# Mutating a nanobody against lumazine synthase

The target is 6,7-dimethyl-8-ribityllumazine synthase, an enzyme of riboflavin biosynthesis: MAEKLGMVVSLFNYEITGEMSKRAIERAKEIGAKIVKIVEVPGSFEIPFAAKELLEIKEIEGVVTIGTIIKGGTDHDNVVAHSVARKLLDLSCEYNKPVSLGISGPNITWQQSEKRIEEYAIRAVDSVVKMLRKR

The starting binder is a nanobody: QVQLVESGGGLVQAGGSLRLSCAASGSSSTFNAMGWYRQAPGKQREVVATSTKLGGTQYADSVKGRFTISRDNDKNTVDLQMNNLKPEDTADYYCRAYLRPSVDNLDDYWGQGTQVTVSS

Co-folded model of the target and the binder:
Amino acid sequence: MAEKLGMVVSLFNYEITGEMSKRAIERAKEIGAKIVKIVEVPGSFEIPFAAKELLEIKEIEGVVTIGTIIKGGTDHDNVVAHSVARKLLDLSCEYNKPVSLGISGPNITWQQSEKRIEEYAIRAVDSVVKMLRKR
Amino acid sequence: QVQLVESGGGLVQAGGSLRLSCAASGSSSTFNAMGWYRQAPGKQREVVATSTKLGGTQYADSVKGRFTISRDNDKNTVDLQMNNLKPEDTADYYCRAYLRPSVDNLDDYWGQGTQVTVSS
């Protein structure tokens, strides 16, 4: 009966994303869901590719994505954030499976990202599970 | 069982250099990420530098240009070369290694720390 979820974790700024992934795994257990497969990717730009791979797995009912896009002083961060979010929305609709955006940023400091670890991790799991449990 | 052992700390005059080393034992797998953190008295632990197995590195703004992180995936070691040290760099330095997230396992490891004191 537990919902089976995949998770994609960006290794870029792993000191943040590692903590986010731990909290997401804990949250899934707390609400009766289970993260059954985890894929690590080099950065947030690679998240949609791995999310697609997870969505192709029949037993995976939804995907949680984990990342952070900390301000680097260029417009590149905004391009990555918007492109990734748009592709994840497209993939979710294409596979008819919920995909959450647990990717903090863009335009945030390292300190802001650290403070938002729990919030983003919990929301990312809760949104997927709530979509799966809709009436 | 994974253990992280730091070495290379000590007392150094401002402007000097130190090289910290961290060796991981108890795992045959390459860690996804390794890094260095520090904690000065009365302050929160903060990231200094990180390195991923794919070669990405990140540095705190306060150490960019002065510190260099390097890792050896074959030996599961991560080093921090600290140049042009300042009194503000005085702290306990901790090695961290991240194998991977896991539902049932602790795959995130910390060393015991090594003290760096920079005198003026």

The target site spans loop residues Leu11, Phe12, Asn13 and Pro42, strand residues Ile38, Glu40 and Val41, and helical residues Tyr14, Glu15, Glu19, Ser21, Lys22, Ile25, Glu26 and Trp110. Numbering runs sequentially along each chain, without an antibody scheme.

Every structure and binding effect here comes from computation, not experiment. Each mutant is compared with the parent, the best design up to that point.

## Thr50→Ser

What if the binder's CDR2 residue Thr50, which only grazes target Glu15, loses its methyl group? The mutant scores level with the parent and is not kept. Serine hydrogen-bonds to Glu15 and touches target Trp110, but contacts with target Leu11 and Phe12 are lost elsewhere, perhaps cancelling the gain.

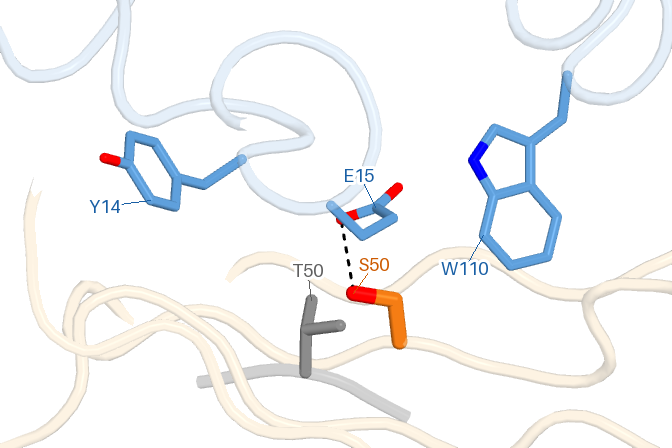
Thr50→Ser near target Tyr14, Glu15 and Trp110, with the old side chain gray, the new one orange and target residues blue. These views use one predicted model apiece and draw its polar contacts as dashes; the text follows the consensus of the predictions, so the two can differ.

## Thr50→Val

And if that same threonine trades its hydroxyl for a methyl? Predicted binding is essentially unchanged, so threonine stays. Valine rests against target Glu15, suggesting that this parent does not depend on the hydroxyl.

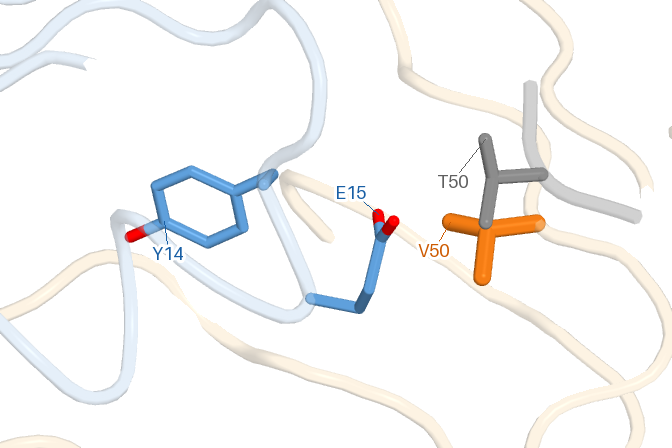
Thr50→Val near target Tyr14 and Glu15.

## Arg96→Tyr

How does tyrosine fare in place of CDR3's Arg96, which forms a salt bridge with target Glu19? The mutant scores far below the parent and yields no reliable binding mode. Losing a positive charge beside this acidic patch is a plausible cause, though the ring may also fit poorly.

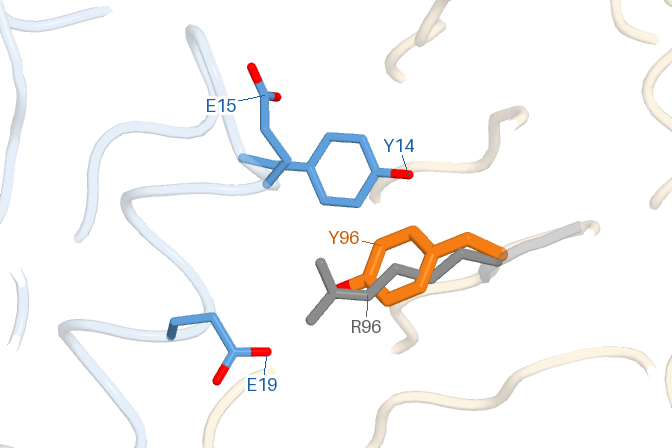
Arg96→Tyr laid onto the parent's pose, with target Tyr14, Glu15 and Glu19.

## Thr52→Asn

What does asparagine do at CDR2's Thr52, which lies against target Leu11? It is predicted to boost binding, and this mutant becomes the parent. Asn52 keeps the contact and adds a hydrogen bond to Leu11's backbone, probably because its amide reaches farther than a hydroxyl. Binder Thr50 and Arg100 also gain hydrogen bonds, to target Glu15 and the Ile38 backbone respectively.

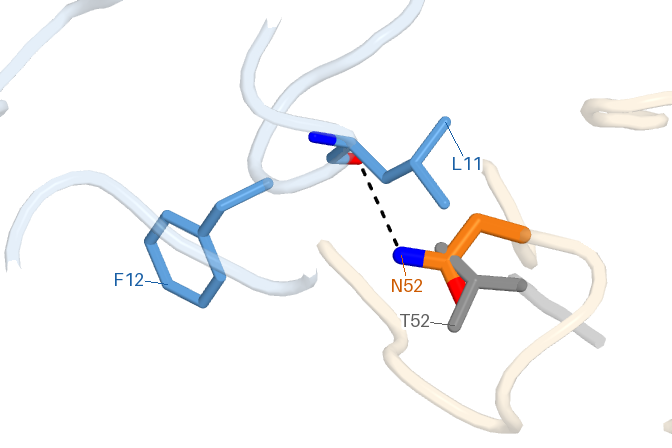
Thr52→Asn near target Leu11 and Phe12.

## Asn52→Phe

What follows when phenylalanine replaces Asn52, the binder's partner for the target Leu11 backbone? Predicted binding diminishes sharply, and no convincing complex emerges. The ring cannot make that hydrogen bond, but neither did the tolerated threonine, so bulk is probably part of the problem.

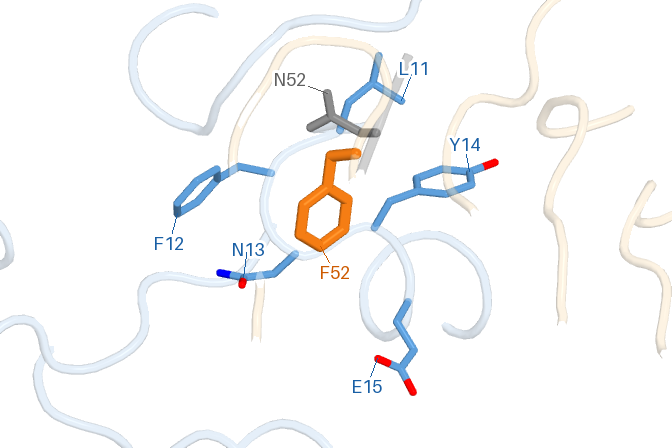
Asn52→Phe near target Leu11, Phe12, Asn13, Tyr14 and Glu15.

## Leu54→Asn

CDR2's Leu54 nestles against target Leu11 and Pro42, so how does the similarly sized asparagine compare? It scores far below the parent. Asn54 holds no consistent contact with the target, likely because a polar amide gains little from these nonpolar neighbors.

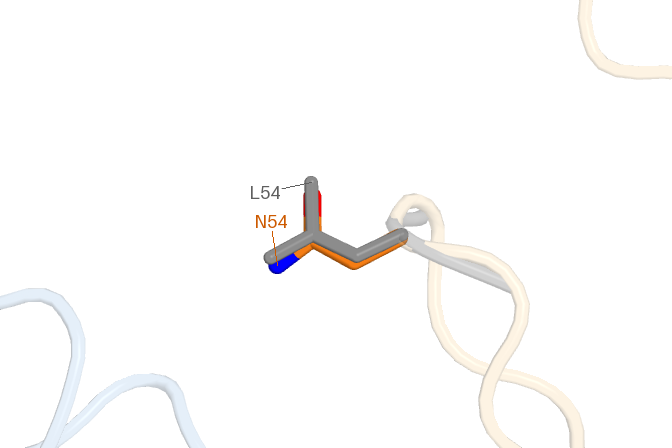
Leu54→Asn, with the old binder laid onto the new pose and no target residue close enough to draw.

## Leu106→Gln

What happens when CDR3's Leu106, which touches target Lys22 and Ile25, becomes glutamine? The mutation is predicted to diminish binding. Gln106 makes no lasting target contact, the pose shifts, and the salt bridges from binder Arg96 to Glu19 and binder Asp108 to Lys22 disappear. Leucine's hydrophobic contact may hold the loop where those pairs can form.

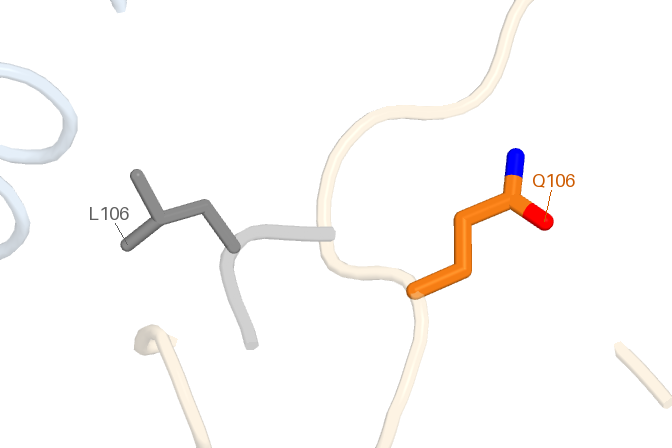
Leu106→Gln, with the old binder laid onto the new pose and no target residue near enough to show.

## Thr50→Ser alongside Asn52

How does serine compare now that binder Thr50 hydrogen-bonds to target Glu15? This mutant scores below the parent. Serine keeps the same Glu15 interactions, so local contacts do not explain the drop. Elsewhere, some hydrogen bonds form while others break, including the one from binder Arg100 to the target Ile38 backbone.

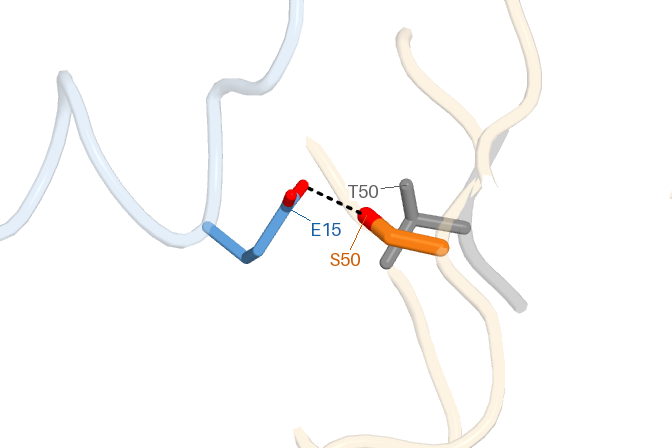
Thr50→Ser beside target Glu15.

## Leu54→Glu

What about glutamate at binder Leu54, against target Leu11 and Pro42? The mutant falls far below the parent in score, without a dependable pose. A carboxylate would have to shed water here with no compensating partner, which probably accounts for the loss.

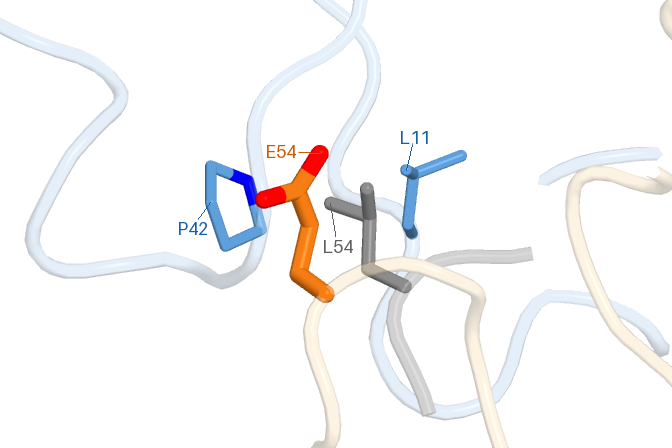
Leu54→Glu near target Leu11 and Pro42.

## Arg100→Leu

CDR3's Arg100 forms a salt bridge with target Glu40 and a hydrogen bond to the Ile38 backbone, so what does leucine do there? It is predicted to diminish binding. Leu100 touches both residues but can form neither polar interaction, and nonpolar contact seems an inadequate substitute.

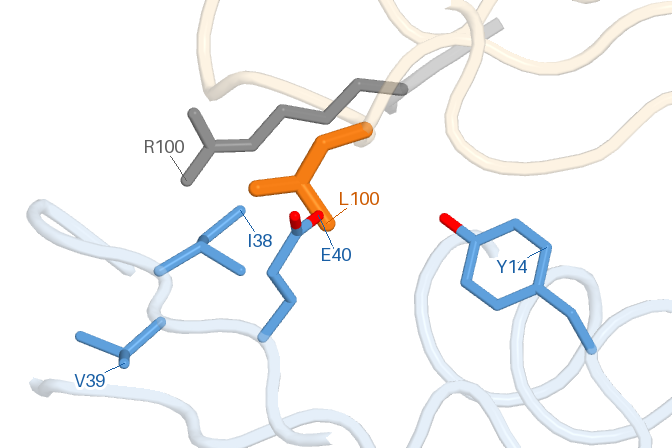
Arg100→Leu near target Tyr14, Ile38, Val39 and Glu40.

## Leu54→Arg

How is a positive charge received at binder Leu54, next to target Leu11 and Pro42? The arginine mutant scores far below the parent and finds no trustworthy placement. With an amide and both charges faring badly, this patch appears to need a hydrophobic partner.

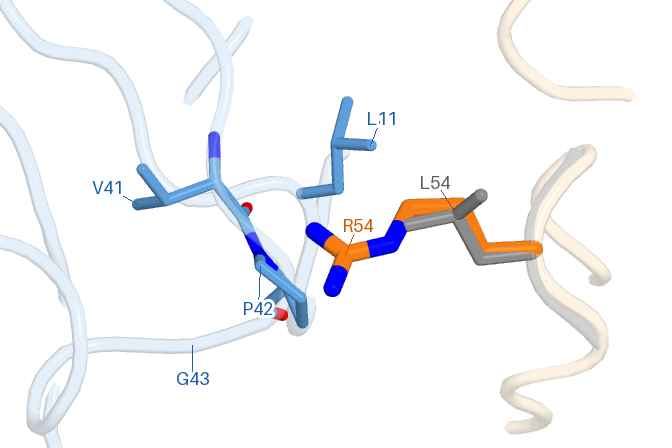
Leu54→Arg laid onto the parent's pose, with target Leu11, Val41, Pro42 and Gly43.

## Gln58→Glu

What comes of turning CDR2's Gln58, which touches target Phe12 and Asn13, into glutamate? The mutant scores far above the parent and takes its place, carrying Asn52 forward. Glu58 touches the same two residues, so its own contacts do not explain the gain. The interface may settle more snugly, as binder Asn32, Val47 and Pro101 gain contacts with target Glu40, Glu15 and Ile25 respectively.

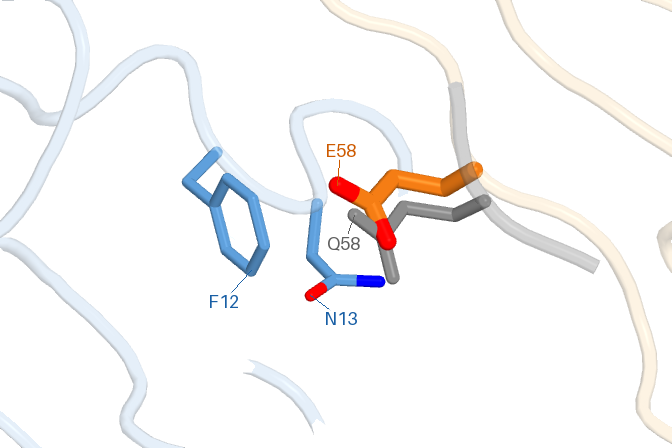
Gln58→Glu near target Phe12 and Asn13.

## Arg100→Leu alongside Glu58

With Glu58 present, what does leucine do in place of binder Arg100, still bonded to target Glu40 and the Ile38 backbone? A large drop in binding is predicted. Leu100 merely brushes Glu40, and the new contacts of binder Asn32 and Val47 vanish. Arginine's polar bonds again appear to anchor CDR3 to this strand.

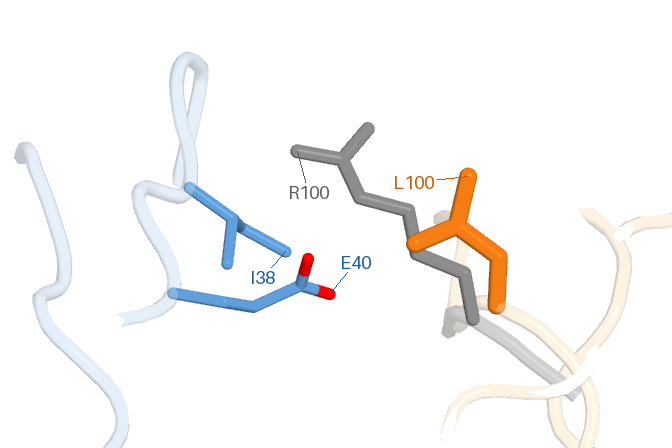
Arg100→Leu near target Ile38 and Glu40.

## Thr50→His

How does histidine perform at binder Thr50, the hydrogen-bond partner of target Glu15? It scores below the parent. His50 touches Glu15 without bonding to it, and binder Arg100 loses its hydrogen bond to the Ile38 backbone. Since serine also lost ground while keeping the Glu15 bond, threonine's shape may matter once Asn52 is present.

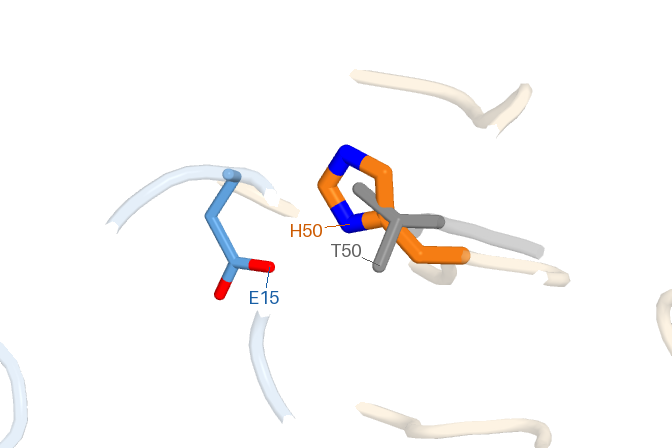
Thr50→His beside target Glu15.

## Glu58→His

What if histidine replaces binder Glu58, which lies against target Phe12 and Asn13? The mutation is predicted to diminish binding greatly. His58 contacts target Trp110 instead, and binder Asn52 no longer rests against Leu11. Both the lost charge and the ring's poorer fit against the loop could contribute.

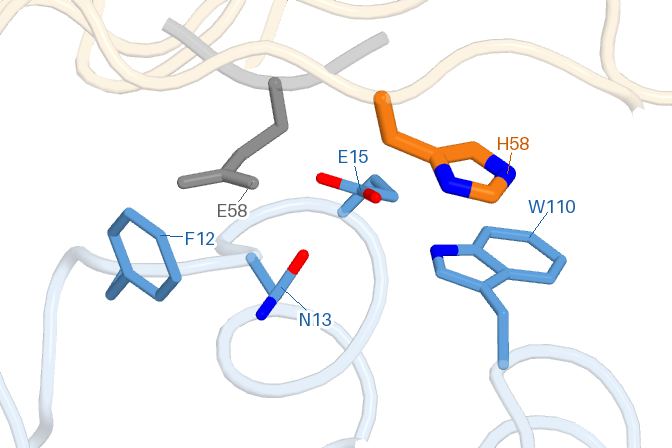
Glu58→His near target Phe12, Asn13, Glu15 and Trp110.

## What this target wants from a binder

The best design combines Thr52→Asn and Gln58→Glu, scores far above the start and has a confidently predicted interface: QVQLVESGGGLVQAGGSLRLSCAASGSSSTFNAMGWYRQAPGKQREVVATSNKLGGTEYADSVKGRFTISRDNDKNTVDLQMNNLKPEDTADYYCRAYLRPSVDNLDDYWGQGTQVTVSS

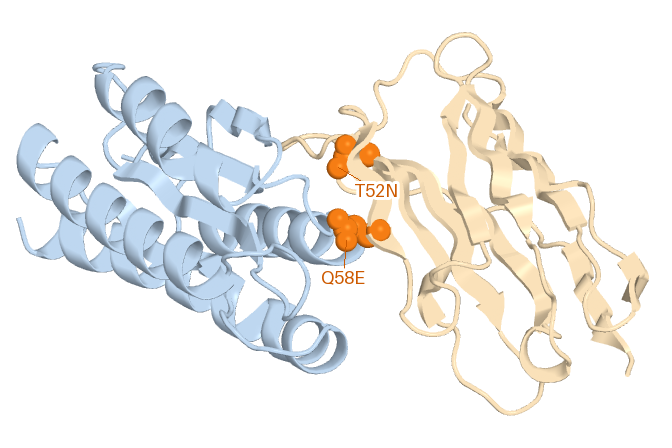
The final complex, with the target pale blue, the binder pale orange and side chains that differ from the start as orange spheres.

In CDR2, the predictions favor asparagine at 52 to bond with the target Leu11 backbone, leucine at 54 to cover Leu11 and Pro42, and glutamate at 58 beside Phe12 and Asn13. With Asn52 in place, they prefer threonine at 50, facing Glu15.

In CDR3, they favor arginines at 96 and 100 to pair with target Glu19 and Glu40, and a hydrophobic leucine at 106 against Lys22 and Ile25. Binder Asn32, Ala33 and Tyr98 around Tyr14, Val47 against Trp110, and the salt bridges from Lys53 to Glu40 and Asp108 to Lys22 also line the modelled interface, but these positions are untested.

The predictions disfavor polar or charged replacements for the two leucines, the loss of either arginine, and the ring-bearing side chains tried at 50, 52, 58 and 96.